Reshaping a nanobody against a restriction-modification specificity protein

The starting design is a 125-residue nanobody that sits with all three CDRs against a type I restriction modification DNA specificity domain-containing protein from Oscillospiraceae. Every structure and effect described here comes from a structural model, so treat them as plausible predictions that nobody has measured.

Target: MLLKDVADILFSFPQKSKETLENNWLWLSSSCLQEDNRILTLQEENNFIPDEGLRVYHGDVIIRRVQPQFVNYISEDKDYMVGQNLAIVRARNNIYPKYLAFILEANLGCLYKDMAGAAVPAIKRGRFDELDIGDLPDMKKQCAIGEVWWLLKEKKKLSQRLLEQEKMLIELKLKHLVKHRGN

Starting nanobody: EVQLQASGGGFVQPGGSLRLSCAASGYTLSRRSIGWFRQAPGKEREFVSAIFGGGADNTYYADSVKGRFTISRDNSKNTVYLQMNSLRAEDTATYYCAPEPPYGPFFLPTGYDYWGQGTQVTVSS

Modelled complex:
Amino acid sequence: MLLKDVADILFSFPQKSKETLENNWLWLSSSCLQEDNRILTLQEENNFIPDEGLRVYHGDVIIRRVQPQFVNYISEDKDYMVGQNLAIVRARNNIYPKYLAFILEANLGCLYKDMAGAAVPAIKRGRFDELDIGDLPDMKKQCAIGEVWWLLKEKKKLSQRLLEQEKMLIELKLKHLVKHRGN
Amino acid sequence: EVQLQASGGGFVQPGGSLRLSCAASGYTLSRRSIGWFRQAPGKEREFVSAIFGGGADNTYYADSVKGRFTISRDNSKNTVYLQMNSLRAEDTATYYCAPEPPYGPFFLPTGYDYWGQGTQVTVSS
């Protein structure tokens, strides 16, 4: 079964804005996407009206077009739009969206395996369309696998946040030690 | 907390039809996966139908209702519907709608911490 048989693949085509937007949009660039599924939003955009095909919905899978090593599943209720270096993979009938995120992430290497060298080009739509994802299990199995994948992402997110907090505490203690030595 | 309200139940003869509604205040249904469940007296709550994600209609049905029930979404009314046709006595139950739980499989009722009030559907001659 090919990815195009179970999902819509949408590429960002940002338009120049000539008017002030009514809504505040959260612009997603490649740097916003984290391996633990967090999305770090750097700046709101209010001077851009996205194409409907560029809107991100709950259940969408977001992926970098250059050497992707992970995907982001959209579980948040926020108004996102994506940059041109990202693709939106949107589940259709007969696939559980979290299962789609899992199977796409498990097959990322297939998207660029023939692209050796230091300057790997952006993955074209045809590579996504023709990605072989294997046979789909039944919906109960898809849900079970997808939810395990999601729990692993959540576990990673919590572990990374704990590590970041521990690092900040240690750094503050070290800065206090340096200050006590006479500035 | 998110509050979902199921409505539109009633008494109907076998072969009849009903349309259930699931609405929320302060919550955008078009951005969520939404499921319908039902519970008959003395039975466990069971999955009926789902609409996954927010961007395109991605629907799933339990085998017992496939071909007779249709789930749909009207974004302009922030409402999810369950159109129930060709109703049978075994469809008699309290029907519930719920958003995708934060954890656990969407179709397993034991994975939900939150259930709104249900709506009673009774199919009887």
């Amino acid at each position: 079964m090919l990815l195009k048989d179970v999902a819509d693949i949408l590429f960002s085509f940002p338009q120049k804005s000539k008017e002030t937007l009514e809504n505040n949009w959260l612009w997603l660039s490649s740097s916003c996407l984290q391996e633990d599924n967090r999305i770090l939003t750097l700046q709101e955009e209010n001077n851009f009206i996205p194409d409907e095909g560029l809107r991100v919905y709950h259940g969408d899978v977001i992926i970098r077009r250059v050497q992707p090593q992970f995907v982001n599943y959209i579980s948040e209720d926020k108004d996102y739009m994506v940059g041109q270096n990202l693709a939106i993979v949107r589940a259709r009938n007969n696939i559980y969206p979290k299962y789609l995120a899992f199977i796409l992430e498990a097959n990322l290497g297939c998207l660029y395996k023939d692209m050796a060298g230091a300057a790997v080009p952006a993955i074209k739509r045809g590579r996504f369309d023709e990605l072989d994802i294997g046979d789909l299990p039944d919906m109960k199995k898809q849900c079970a696998i997808g939810e395990v994948w999601w729990l692993l992402k959540e576990k990673k997110k919590l572990s990374q946040r704990l590590l970041e907090q521990e690092k900040m505490l240690i750094e503050l203690k070290l800065k206090h030690l340096v200050k006590h030595r006479g500035n | 907390e998110v509050q979902l309200q199921a409505s539109g139940g009633g008494f109907v003869q076998p072969g009849g039809s009903l349309r259930l509604s699931c609405a929320a205040s302060g919550y955008t249904l078009s951005r969520r996966s939404i499921g319908w469940f039902r519970q008959a007296p003395g039975k466990e709550r069971e999955f009926v139908s789902a609409i996954f994600g927010g961007g395109a209609d991605n629907t799933y049905y339990a085998d017992s209702v496939k071909g007779r029930f249709t789930i749909s979404r009207d974004n302009s009314k922030n409402t999810v519907y369950l159109q129930m046709n060709s109703l049978r006595a075994e469809d008699t139950a309290t029907y519930y709608c719920a958003p995708e739980p934060p954890y656990g499989p969407f179709f397993l009722p034991t994975g939900y911490d939150y259930w709104g009030q249900g709506t009673q559907v009774t199919v009887s001659s």

Numbering runs sequentially along each chain, with no antibody scheme. In CDR1, R31 forms salt bridges with target D77 and D79. CDR2 follows the target's H58 and R92 to P97, with F52 resting on target Y96, P97 and M139. CDR3 lays Y103 and F107 on the helical stretch from target K140 to E154. Below, swapped positions are always the nanobody's, and the residues they touch are the target's.

The first variant is G to A at position 53, where the glycine only grazes H58 and G59. Predicted affinity rises sharply, and this becomes the baseline. Alanine also brushes A91 and P97. Nearby, binder G54 loses its backbone hydrogen bond to H58 while binder G55 gains one to A91, and binder R32 gains a salt bridge with D77. The methyl group probably helps by reseating the loop.

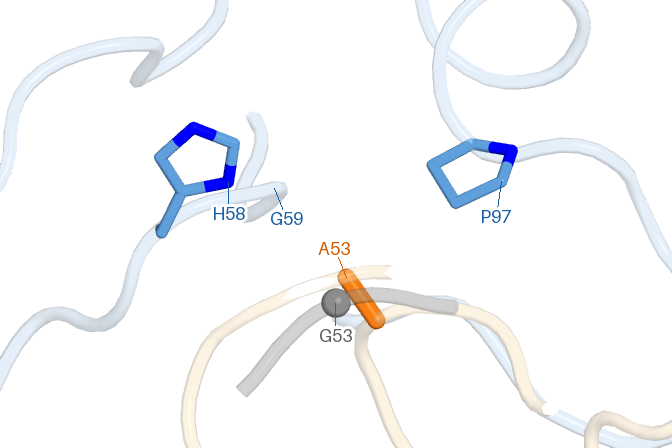
G to A at 53 near target H58, G59 and P97, with the old side chain gray, the new one orange and the target's residues blue. Throughout, dashed lines are the polar contacts of just the one model drawn; the text goes by what most predictions agree on, which may be fewer bonds.

Next come Y to S at 103, F to P at 106 and F to T at 107. The tyrosine lies against W150, L151 and E154, hydrogen bonding to the last; F106 touches Y96, and F107 covers M139, K140 and C143. The set is predicted to be beneficial and joins A53 in the baseline. Serine makes no steady contact and threonine just reaches C143, but P106 keeps Y96 and binder P105 now leans on Y96 and E147. A stiffer, less bulky loop may fit better, though no one swap can take the credit.

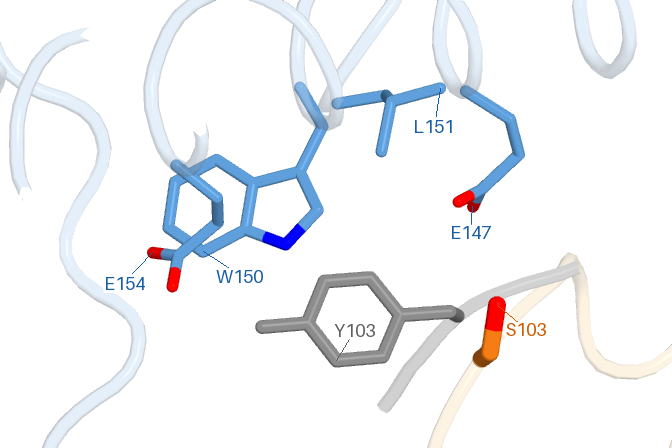
Y to S at 103, with target E147, W150, L151 and E154.

R to H at 32 replaces an arginine that rests on H58 and pairs with D77. This is computed to be strongly unfavorable, and the model cannot place the nanobody reliably. Histidine is shorter and mostly uncharged, so it probably cannot keep the salt bridge.

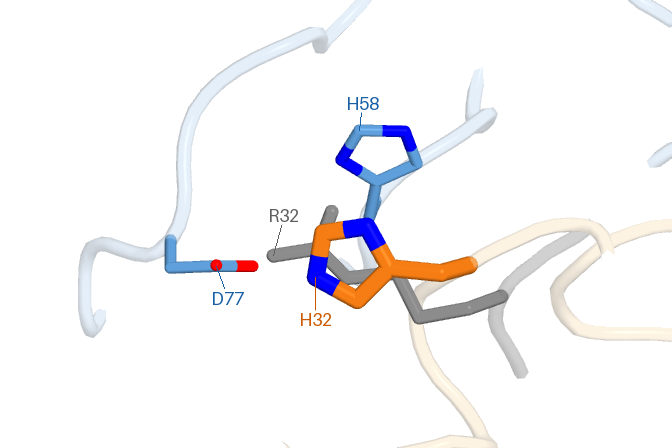
R to H at 32, laid onto the earlier pose by target H58 and D77.

Another variant combines G to D at 55, D to N at 57 and G to H at 104. G55 bonds to A91 backbone to backbone, D57 pairs with R92 and bonds to the N93 backbone, and G104 skims Y96 and E147. It comes out far behind in the prediction, with no dependable pose. Losing the charge opposite R92 could contribute, as could replacing either glycine.

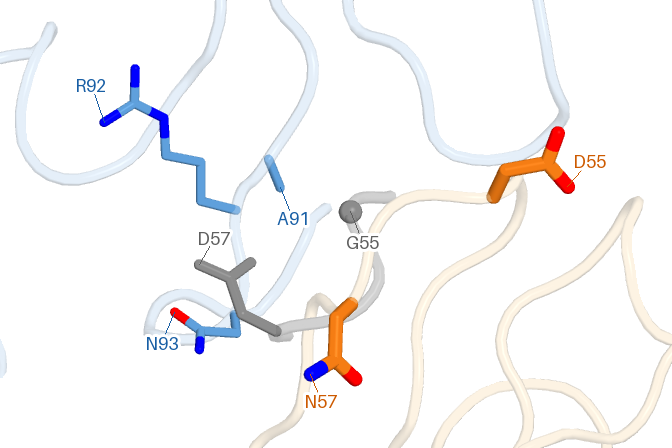
D to N at 57 and G to D at 55, with target A91, R92 and N93.

Then R to Y at 32, G to Y at 54 and E to N at 100 alter the D77 partner, a glycine close to R90 and A91, and a hydrogen bond to H58. The modelled interaction gets much weaker, and the placement is uncertain. The missing charge at 32 and a ring at 54 are both suspects.

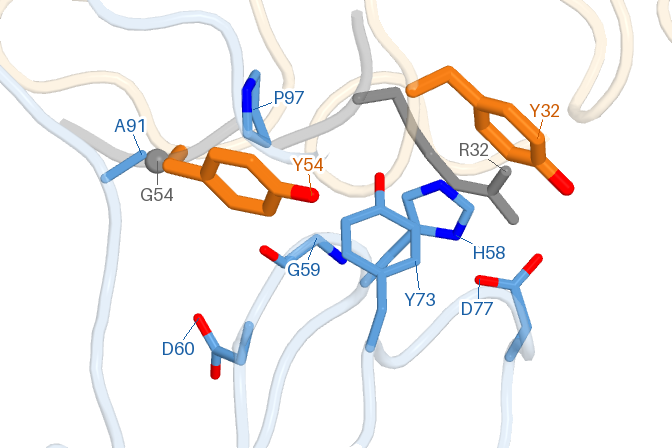
G to Y at 54 and R to Y at 32, laid onto the earlier pose near target H58, G59, D77 and A91.

G to T at 54 changes only that glycine, which barely reaches R90 and A91. The swap is predicted to be strongly deleterious. Threonine does pack against G59 and R90, and binder R31 picks up D79, but R31 leaves Y57 and binder R32 comes off H58. A side chain here seems to shift CDR1, so an added contact can cost more than it brings.

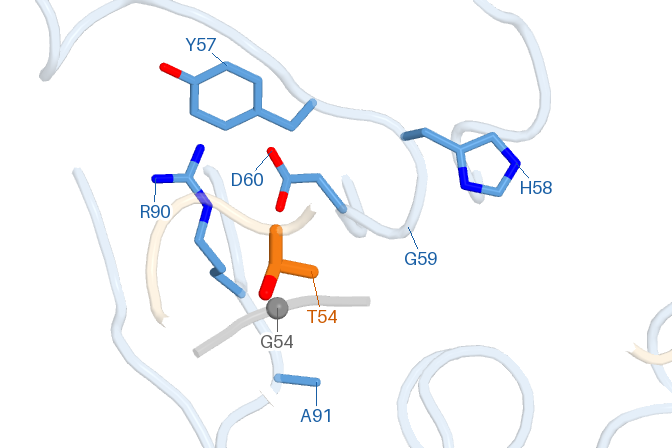
G to T at 54, with target Y57, H58, G59, R90 and A91.

F to L at 52 trades away the ring lying on Y96, P97 and M139. Predicted affinity falls steeply, and no convincing pose remains. Leucine is still hydrophobic, which suggests this patch needs the broad, flat face of an aromatic.

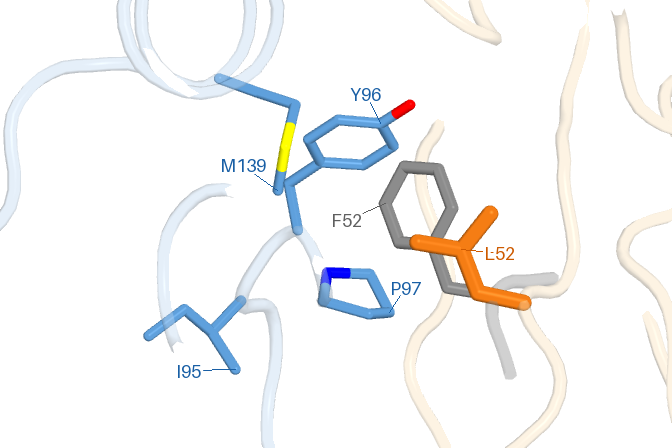
F to L at 52, laid onto the earlier pose by target Y96, P97 and M139.

R to F at 32, F to V at 52 and E to Y at 100 together change the residues facing D77, the Y96 patch and H58. The prediction puts this variant far behind, without a settled pose. That is consistent with the single swaps at 32 and 52, and says little about 100.

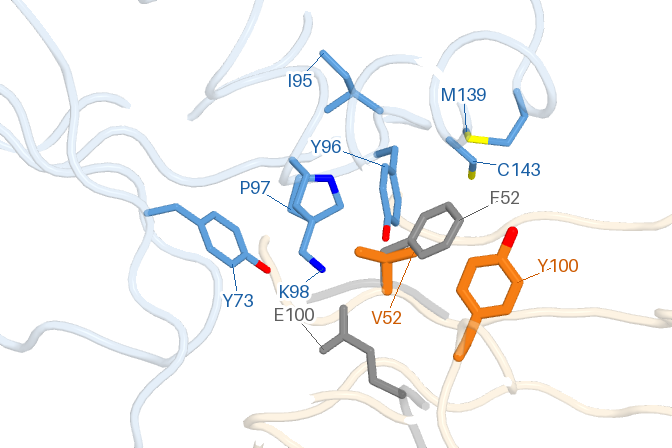
E to Y at 100 and F to V at 52, laid onto the earlier pose near target Y73, Y96, P97 and K98.

Within CDR2, take G to V at 54, G to E at 55 and N to M at 58. The glycines sit by A91, while N58 rests on R92 and bonds to the backbone of N94 and I95. The result is computed to be very unfavorable, and the docking is unreliable. Valine branches like threonine and may cause similar trouble, and methionine lacks the amide suited to bonding with backbone.

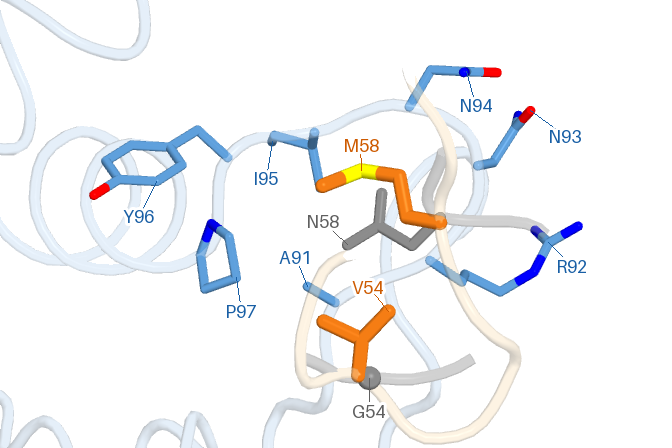
N to M at 58 and G to V at 54, laid onto the earlier pose along target A91 to P97.

A to L at 53 comes with G to K at 104 and P to I at 106. The alanine lightly touches H58, G59, A91 and P97, and the other two sit by Y96. The modelled interaction weakens greatly, leaving no clear pose. A space that suits a methyl may be too small for leucine, though the CDR3 swaps confound this.

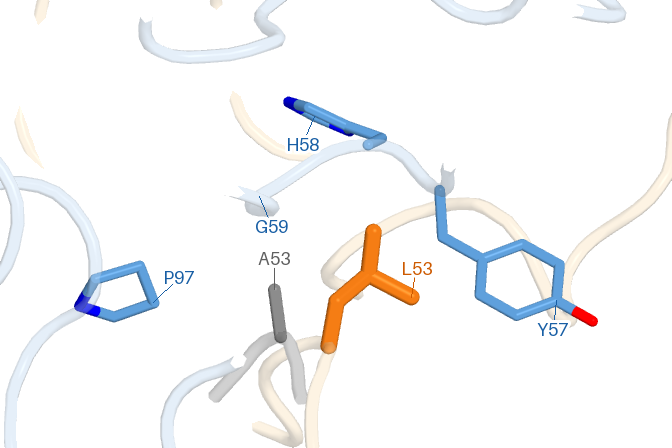
A to L at 53, with target Y57, H58, G59 and P97.

G to Y at 55, G to R at 104 and P to M at 105 affect the backbone link to A91, the glycine by E147, and a proline nestled against Y96, C143 and E147. Predicted affinity drops a long way, and the model settles on no arrangement. Replacing glycines and a proline may disturb the shape of both loops.

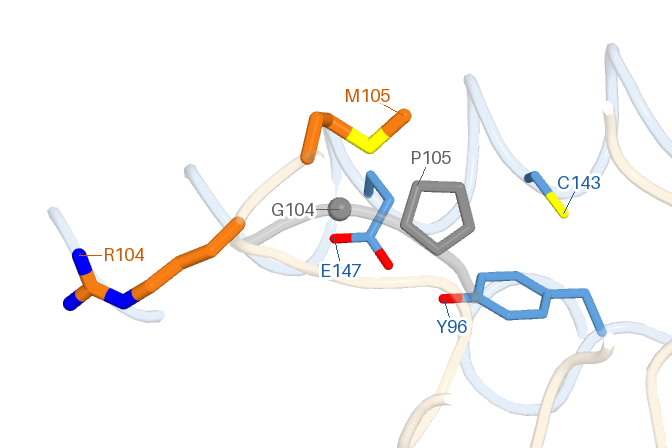
P to M at 105 and G to R at 104, laid onto the earlier pose by target Y96, C143 and E147.

Now consider R to K at 31, N to L at 58 and G to D at 104. In the baseline R31 pairs with E52 and lies on Y57, N58 holds the N94 and I95 backbone, and G104 borders E147. This is predicted to be highly deleterious, with no trustworthy pose. Lysine keeps the charge, but leucine loses the amide and aspartate may repel E147.

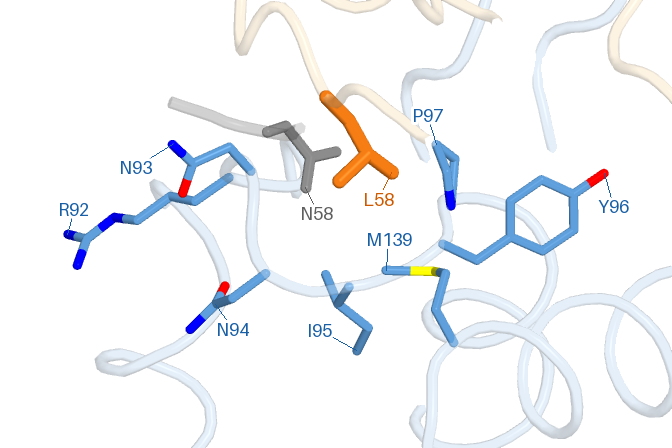
N to L at 58, with target R92 to P97 and M139.

R to Y at 31, F to V at 52 and N to L at 58 change the partners of E52, the Y96 patch and the N94 backbone. The variant trails far behind in the prediction and cannot be placed with confidence. Losing the ring at 52 might be enough by itself.

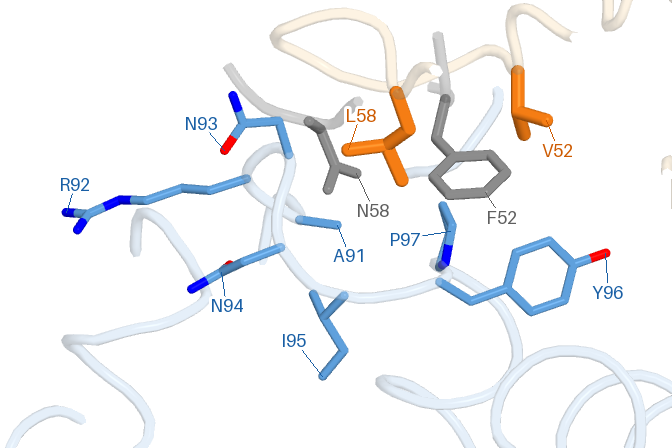
N to L at 58 and F to V at 52, along target A91 to P97.

T to Y at 59, P to L at 105 and T to R at 107 involve a backbone hydrogen bond to N94, the proline against Y96, and a faint touch on C143. The combination is computed to be strongly unfavorable, and its pose is unresolved. All three add bulk, but the contacts do not identify a cause.

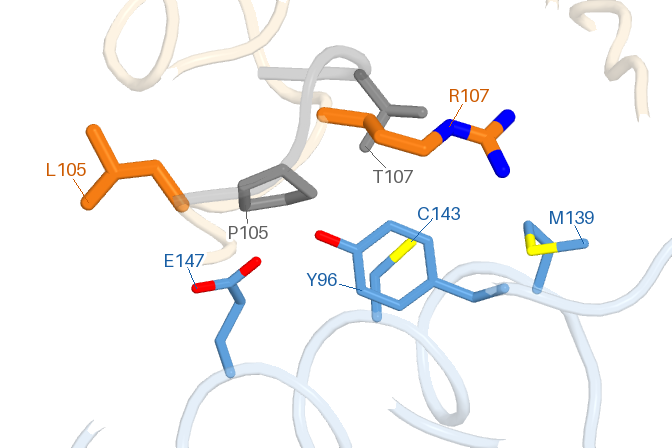
P to L at 105 and T to R at 107, laid onto the earlier pose by target Y96, M139, C143 and E147.

R to N at 32, D to L at 57 and G to S at 104 replace the partners of D77 and R92, plus the glycine beside Y96. The modelled interaction becomes far weaker, with no stable placement. Removing both salt bridges is a likely explanation.

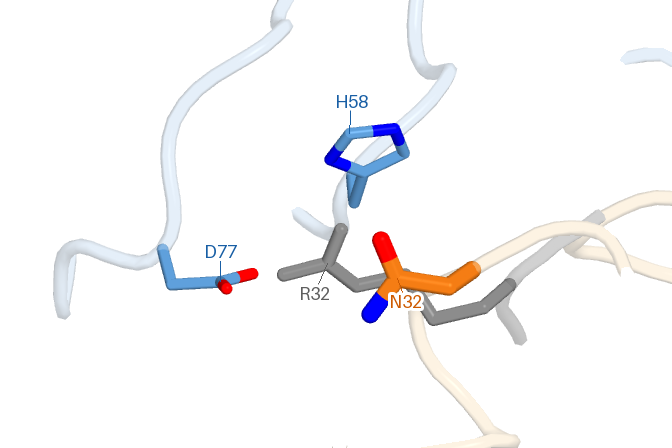
R to N at 32, laid onto the earlier pose by target H58 and D77.

With R to P at 31, N to Q at 58 and P to F at 106, the old contacts include E52, the N94 and I95 backbone, and Y96, respectively. Predicted affinity falls heavily, and the pose is in doubt. Proline gives up the salt bridge, and glutamine may hold its amide too far out. The starting design also has F106, though in a different CDR3.

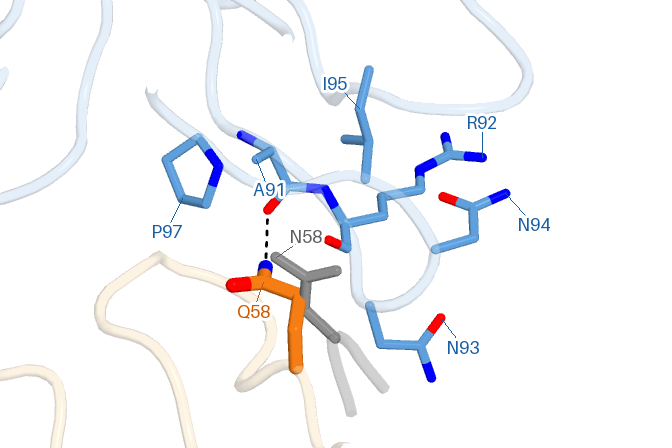
N to Q at 58, with target A91 to I95 and P97.

D to L at 57, T to S at 59 and E to Y at 100 change the residues bonded to R92, N94 and H58. This comes out far behind in the prediction, with no credible pose. Serine could keep a backbone bond, so the two lost carboxylates are the likelier cause.

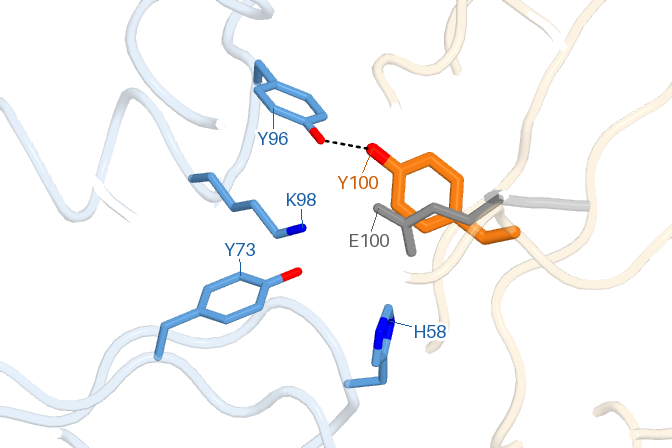
E to Y at 100, with target H58, Y73, Y96 and K98.

D to Y at 57, N to Y at 58 and E to L at 100 replace the polar residues holding the R92 to I95 loop and H58. The set is predicted to be severely deleterious, and no firm pose emerges. These bulkier, greasier side chains probably cannot reproduce the hydrogen bonds.

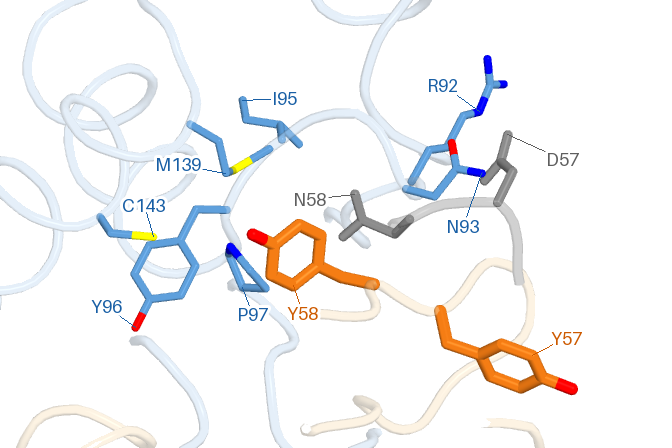
N to Y at 58 and D to Y at 57, near target R92, N93, I95 and Y96.

The best design overall carries A53, S103, P106 and T107. It is far ahead of the start in the prediction, and its interface is modelled with confidence.

Final nanobody: EVQLQASGGGFVQPGGSLRLSCAASGYTLSRRSIGWFRQAPGKEREFVSAIFAGGADNTYYADSVKGRFTISRDNSKNTVYLQMNSLRAEDTATYYCAPEPPSGPPTLPTGYDYWGQGTQVTVSS

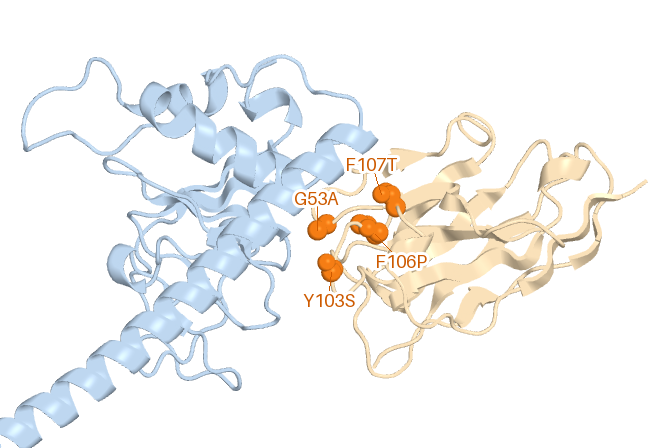
The final complex, target pale blue and binder pale orange, with side chains that differ from the start as orange spheres.

For this target, the predictions favor arginine at binder position 32 opposite target D77, an aromatic ring at 52 on target Y96, P97 and M139, and a compact CDR2 with alanine at 53 and glycine at 54. Those choices have single swaps behind them. Evidence from combined swaps, which is weaker, supports keeping the binder's R31, G55, D57, N58 and E100 for their salt bridges and hydrogen bonds, and a small, proline-rich CDR3 tip against target Y96. The predictions argue against adding bulk in the tight turns, shrinking the ring at 52, or trading charged and amide side chains for hydrophobic ones.